Engineer: The target is the cell division protein ZapA from a Bacteroidota bacterium. The site is mainly a surface of beta strands, with helical residues alongside, and the binder is an antibody Fv.

Target sequence: MKDKLSIKVSIAGRIYPVTIERSEEENVRKAVKAINEKVSDYEKNFDIKDRQDLLAMASLNFASKSVELEHSSHKDERSILDRLEKADKLISAELGR

Starting design: VH: QVQLQESGAEVMKPGASVKISCKATGYTMHDGLLEWVKQRPGHGLEWIGEIFFWFGMFYYNEKFKGKATFTADTSSNTAYMQLSSLTSEDSAVYYCARWDDDLEYWGQGTTLTVSS VL: DIELTQSPATLSVTPGDSVSLSCRASQSVDDMQHWYQQKSHESPRLLIKYYHTLQSGIPSRFSGSGSGTDFTLSINSVETEDFGMYFCQQDYYVPSTFGGGTKLEIK

Analyst: The complexes are modeled, so both structures and binding outcomes are predictions rather than measurements. H: and L: mark the binder's heavy and light chains, each numbered sequentially, and unprefixed residues are the target's. At the start, the heavy chain covers Ile15 and Pro17, while light-chain CDR3 lies along Ser6 to Lys8 and reaches Glu25 and Arg29.

Engineer: Does H:Phe52 to Val with L:Tyr92 to Glu strengthen or weaken the complex?

Analyst: It is predicted to weaken it greatly. H:Phe52 in CDR2 rests on Ile15 and Pro17. L:Tyr92 in CDR3 lies against Ile7, pairs backbones with Lys8, and hydrogen-bonds to Glu25 and Arg29. The mutant has no reliable pose, but losing both rings plausibly costs packing.

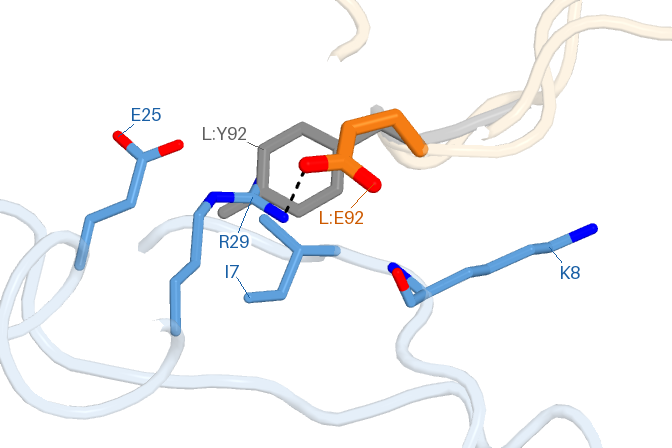
L:Tyr92 to Glu, with the old side chain gray, the new one orange, and target Ile7, Lys8, Glu25 and Arg29 blue. Throughout, dashed lines are the polar contacts of just the one model drawn; the description keeps to bonds found in a majority of the models.

Engineer: Is H:Phe52 to Leu with H:Phe55 to Ile an upgrade?

Analyst: More of a predicted sidegrade, so neither is kept. In CDR2, H:Leu52 retains Pro17 but loses Ile15, and H:Ile55 lets go of Pro17. New contacts elsewhere, including L:Met32 against Val9, may compensate.

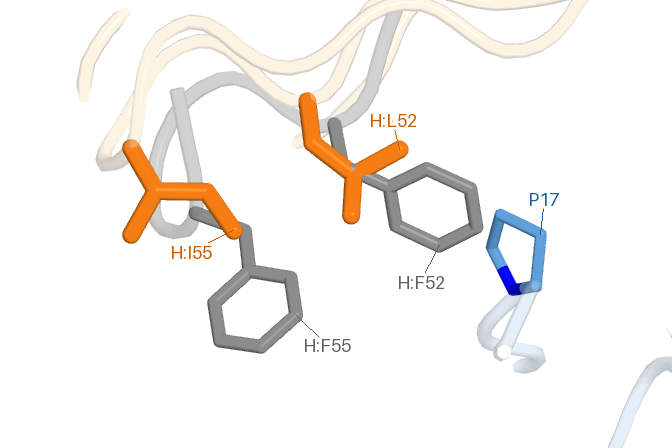
H:Phe52 to Leu and H:Phe55 to Ile near Pro17, with the old binder overlaid on the new pose.

Engineer: Is binding lost with H:Asp101 to Glu and L:Tyr92 to Arg?

Analyst: Yes, predicted binding declines. H:Asp101 in CDR3 originally touches Gly13, and the new contacts are uncertain. Arginine at L:92 removes the ring and could put positive charge beside Arg29, though either mutation may be responsible.

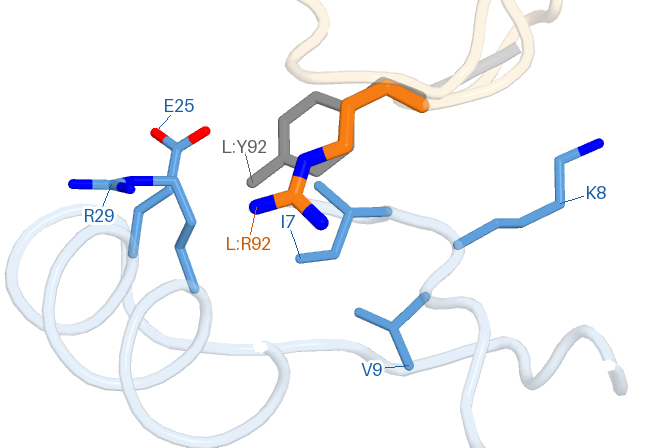
L:Tyr92 to Arg near Ile7, Lys8, Glu25 and Arg29.

Engineer: Is the mutant with L:Tyr92 to Glu and L:Val94 to Ser better, worse or the same as the working design?

Analyst: Far worse in the prediction, with no dependable pose. L:Val94 pairs backbones with Ser6 and packs along Ser6 to Lys8, so both mutations strip nonpolar surface from that strand. Two poor mutants now share L:Glu92, which casts suspicion on it without isolating it.

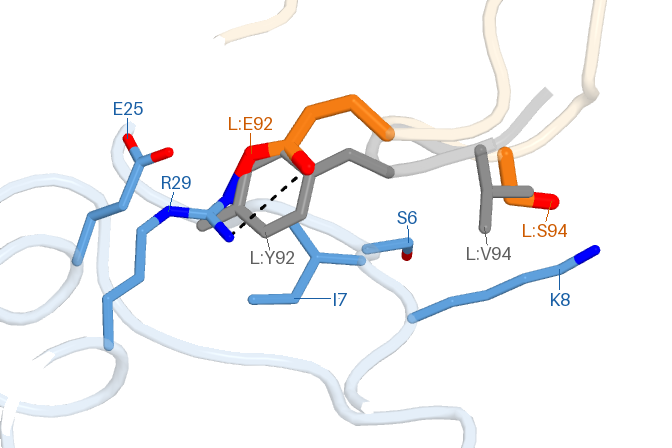
L:Tyr92 to Glu and L:Val94 to Ser near Ser6, Ile7, Lys8, Glu25 and Arg29.

Engineer: What is the impact of H:Phe55 to Ser and L:Ser28 to Val on binding strength?

Analyst: Computed strength is essentially unaffected, and the starting design stays. H:Ser55 gives up Pro17, while L:Val28 in CDR1 only grazes Arg29, where serine makes hydrogen bonds. Those contacts appear dispensable here.

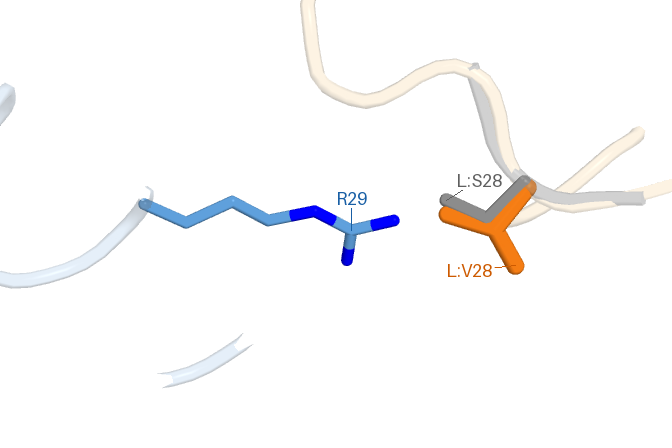
L:Ser28 to Val beside Arg29.

Engineer: With H:Leu33 to Ile and H:Met57 to Phe, is binding tightened or loosened?

Analyst: Tightened, by the look of the model, and both enter the working design. In CDR1, H:Ile33 meets Ile15 as leucine does. In CDR2, H:Phe57 reaches Pro17, where methionine has no lasting contact, and H:Tyr59 gains Ser6. Aromatic rings stack well on proline, which may explain the gain, although the two mutations are not separated.

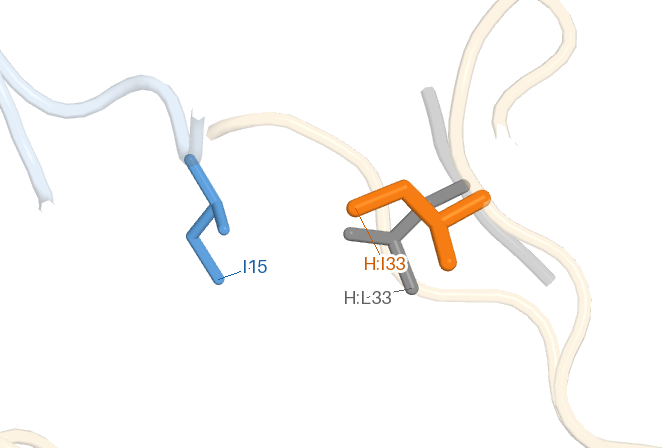
H:Leu33 to Ile beside Ile15.

Engineer: Does H:Phe55 to Ser with L:Val94 to Leu strengthen or weaken the complex?

Analyst: It weakens the modeled complex. H:Ser55 loses Tyr16 and Pro17, while L:Leu94 keeps valine's contacts. Elsewhere, H:Tyr59 leaves Pro17 and H:Asp101 loses a salt bridge to Arg51. Since H:Ser55 is tolerated in an earlier mutant, the larger leucine may be shifting the fit, but the backgrounds differ.

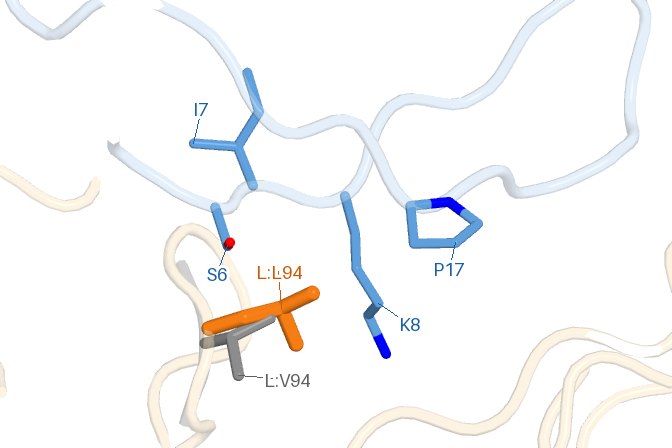
L:Val94 to Leu near Ser6, Ile7, Lys8 and Pro17.

Engineer: Is H:Phe57 to Pro with H:Tyr59 to Lys an upgrade?

Analyst: No, a large predicted downgrade. Both CDR2 rings lie on Pro17, and the tyrosine also meets Ser6. The mutant cannot be placed confidently, but it probably loses that packing, and proline may distort the loop.

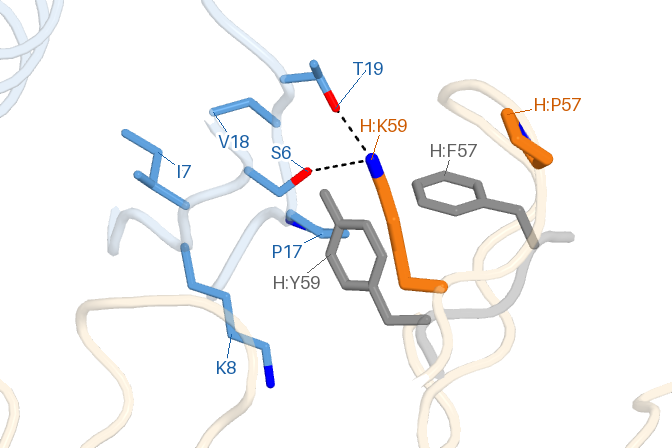
H:Phe57 to Pro and H:Tyr59 to Lys near Ser6, Lys8, Pro17 and Val18.

Engineer: Is binding lost with H:Asp101 to Gly and L:Tyr93 to Glu?

Analyst: Yes, predicted binding falls sharply, leaving no trustworthy pose. In the working design, H:Asp101 forms salt bridges with Arg14 and Arg51, while L:Tyr93 in CDR3 contacts Ile7 and hydrogen-bonds to Glu25 and Arg29. Glycine cannot make those bridges, and glutamate may repel Glu25.

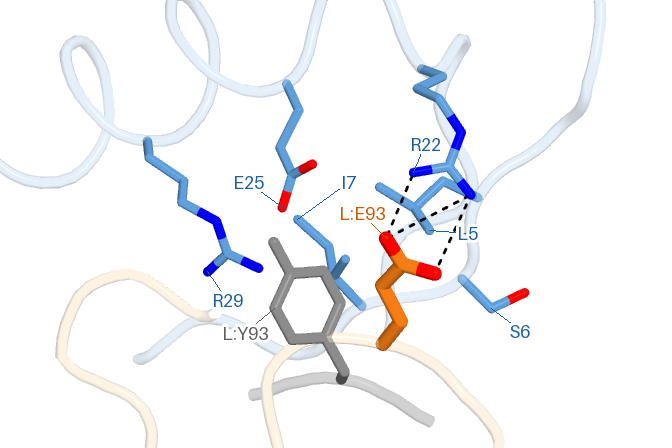
L:Tyr93 to Glu near Leu5, Ile7, Glu25 and Arg29.

Engineer: How does L:Asp30 to Glu with L:Ser96 to Trp compare with the working design?

Analyst: It is computed to be far worse. L:Asp30 in CDR1 leans on Arg29, and L:Ser96 in CDR3 just brushes Lys8. Tryptophan may be too bulky there, though no clear pose supports that inference.

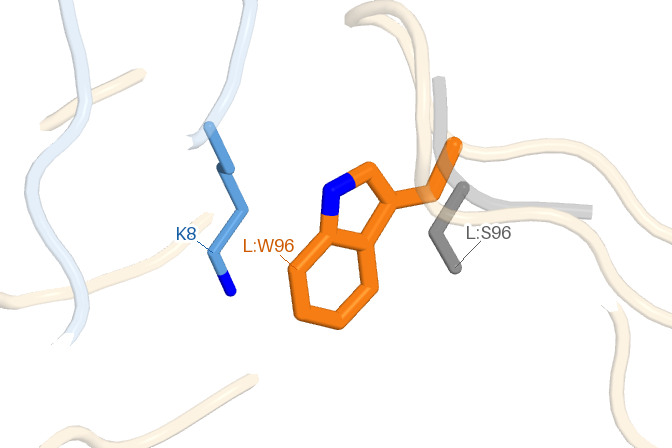
L:Ser96 to Trp beside Lys8.

Engineer: What do L:Tyr93 to Lys and L:Ser96 to Thr do to binding strength?

Analyst: Expected strength decreases, and the new contacts are unresolved. Lysine could in principle pair with Glu25, but it lacks the ring that covers Ile7. Threonine's extra methyl near Lys8 may also contribute.

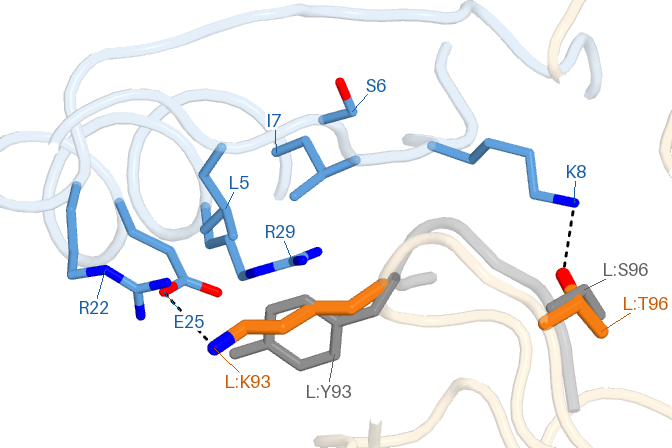
L:Tyr93 to Lys and L:Ser96 to Thr near Ile7, Lys8, Glu25 and Arg29.

Engineer: With H:Tyr59 to Glu and L:Tyr93 to Glu, is binding tightened or loosened?

Analyst: Greatly loosened, according to the prediction, with no convincing pose. One ring is taken from Ser6 and Pro17, the other from Ile7 and Glu25. Carboxylates are costly to bury and probably suit these partly nonpolar patches poorly.

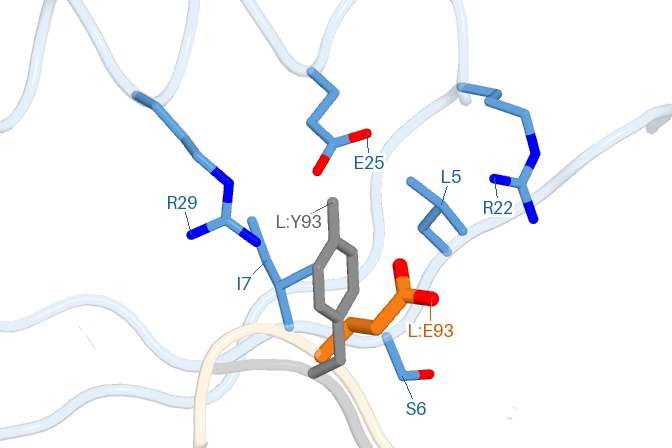
L:Tyr93 to Glu among Leu5, Ile7, Glu25 and Arg29.

Engineer: Does H:Tyr59 to Ser with L:Ser28 to Tyr strengthen or weaken the complex?

Analyst: It weakens it in the model. H:Ser59 no longer reaches Ser6 or Pro17, L:Tyr28 trades hydrogen bonds to Arg29 for packing, and L:Tyr50 loses Ser10. Those hydrogen bonds seem expendable in the L:Val28 mutant, so the missing H:59 ring is the likelier cause.

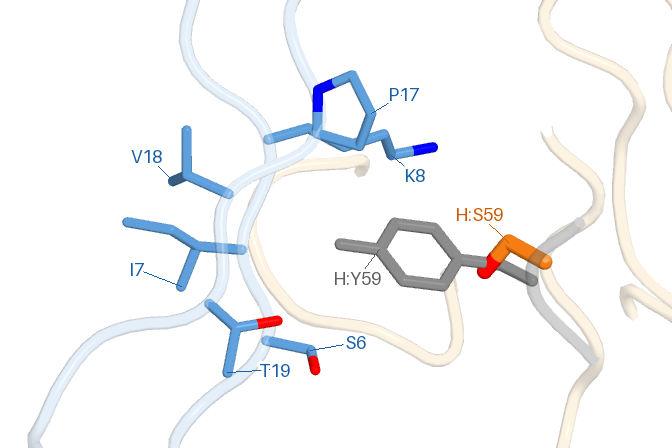
H:Tyr59 to Ser near Ser6, Ile7, Pro17 and Val18.

Engineer: Is H:Trp54 to Arg with L:Asp91 to Gly an upgrade?

Analyst: Yes, a predicted upgrade, and both are carried forward. In CDR2, tryptophan's packing against Arg14 gives way to an arginine close to that like charge. In CDR3, L:Gly91 gives up a salt bridge and hardly meets Lys8, while L:Val94 loses Ile7. These contacts do not explain the gain.

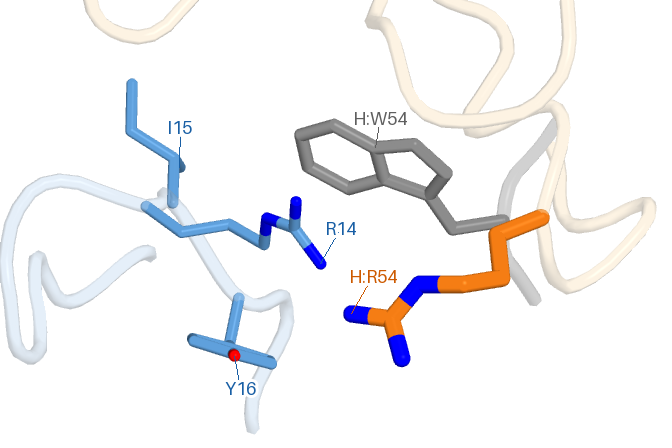
H:Trp54 to Arg near Arg14, Ile15 and Tyr16.

Engineer: Is binding lost with H:Ile33 to Val and L:Tyr93 to His?

Analyst: Yes, modeled binding declines. H:Val33 still touches Ile15. L:His93 keeps Leu5 and Glu25 but loses Ile7 and the hydrogen bond to Arg29, perhaps because it is shorter. Despite some new contacts elsewhere, H:Asp101 also loses its bridge to Arg51, and L:Ser28 its bonds to Arg29.

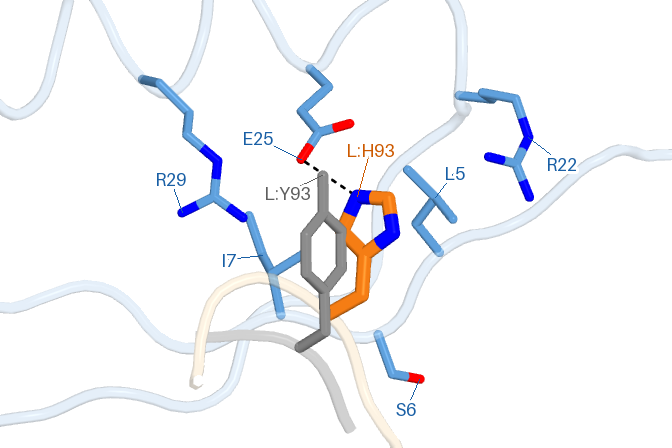
L:Tyr93 to His near Leu5, Ile7, Glu25 and Arg29.

Engineer: Is the mutant with H:Glu104 to His and L:Tyr50 to Phe better, worse or the same?

Analyst: Better in the prediction, and it becomes the working design. Neither residue at H:104 in CDR3 contacts the target consistently. L:Phe50 in CDR2 keeps Ser10 and adds Ile15, while L:Met32 gains Val9 and L:Gly91 makes a backbone hydrogen bond to Lys8. Dropping the hydroxyl may suit nonpolar Ile15, though the histidine could act indirectly.

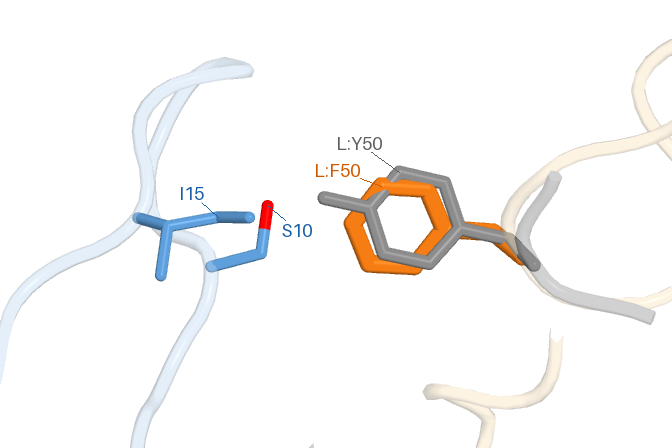
L:Tyr50 to Phe beside Ser10 and Ile15.

Engineer: What is the impact of H:Ile33 to Ala and H:Tyr59 to Trp?

Analyst: Predicted binding strength drops steeply. H:Ala33 falls short of Ile15. H:Trp59 spreads over Ser6, Ile7, Lys8 and Pro17, but lacks the hydrogen bonds that tyrosine now makes to the backbone of Ile7 and Val18. L:Gly91 also loses its bond to Lys8. The broader packing apparently cannot offset these losses.

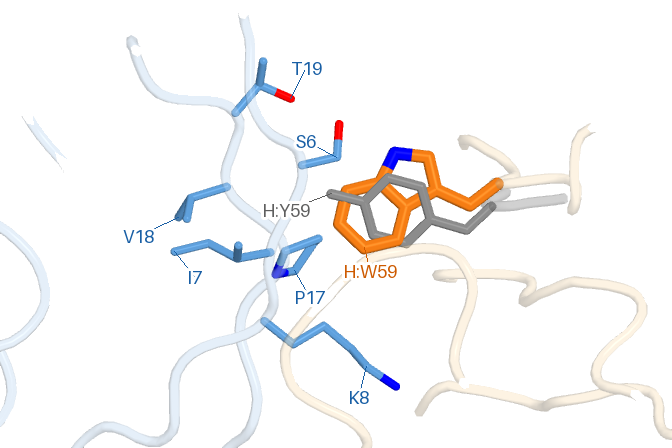
H:Tyr59 to Trp near Ser6, Ile7, Lys8, Pro17 and Val18.

Engineer: With H:Arg54 to Asn and L:Asp30 to Ser, is binding tightened or loosened?

Analyst: Seemingly neither, as modeled, so the working design stands. H:Asn54 removes the like charge and only skims Arg14, while L:Ser30 retains little contact with Arg29. The effects may cancel, or both may be small.

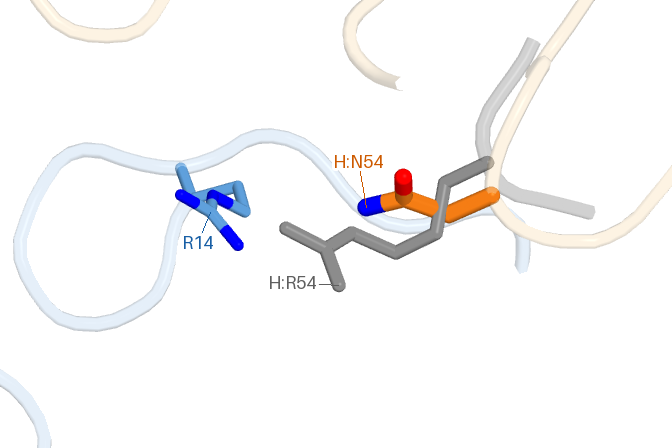
H:Arg54 to Asn beside Arg14.

Engineer: Which design comes out best overall?

Analyst: The one combining H:Leu33 to Ile, H:Trp54 to Arg, H:Met57 to Phe, H:Glu104 to His, L:Tyr50 to Phe and L:Asp91 to Gly. It is predicted to bind far better than the start, with moderate confidence in its interface.

Final design: VH: QVQLQESGAEVMKPGASVKISCKATGYTMHDGILEWVKQRPGHGLEWIGEIFFRFGFFYYNEKFKGKATFTADTSSNTAYMQLSSLTSEDSAVYYCARWDDDLHYWGQGTTLTVSS VL: DIELTQSPATLSVTPGDSVSLSCRASQSVDDMQHWYQQKSHESPRLLIKFYHTLQSGIPSRFSGSGSGTDFTLSINSVETEDFGMYFCQQGYYVPSTFGGGTKLEIK

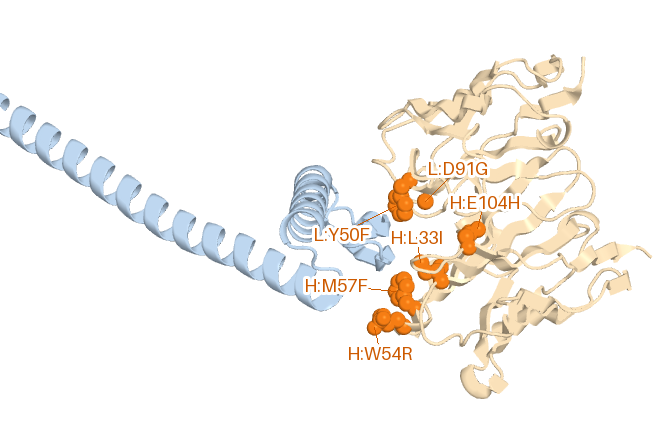
The whole final complex, with the target pale blue, the binder pale orange, and side chains that differ from the start as orange spheres.

Engineer: What does this target want from a binder?

Analyst: The predictions favor aromatic rings over its exposed strands, backed by hydrogen bonds. On the light chain, that means tyrosines at L:92 and L:93, which cover Ile7 and bond to Glu25 and Arg29. Valine appears to suit L:94, whose backbone pairs with Ser6. On the heavy chain, they favor phenylalanine at H:57 over Pro17, and tyrosine at H:59, which both packs and bonds to the target backbone.

Around Ile15, the preference is for nonpolar side chains with enough reach, such as H:Ile33 and L:Phe50. Acidic residues supply the salt bridges: H:Asp101 to Arg14 and Arg51, and the unvaried H:Glu50 to Lys8. H:Arg54, L:Gly91 and H:His104 belong to favorable pairs, though their own contributions are unclear. There seems to be some latitude at H:54, H:55 and L:28.

The predictions argue against charged replacements for the tyrosines at H:59, L:92 and L:93, against shrinking H:33, and against added bulk at L:94 or L:96. Because every mutant carries two mutations, each single-position preference remains an inference.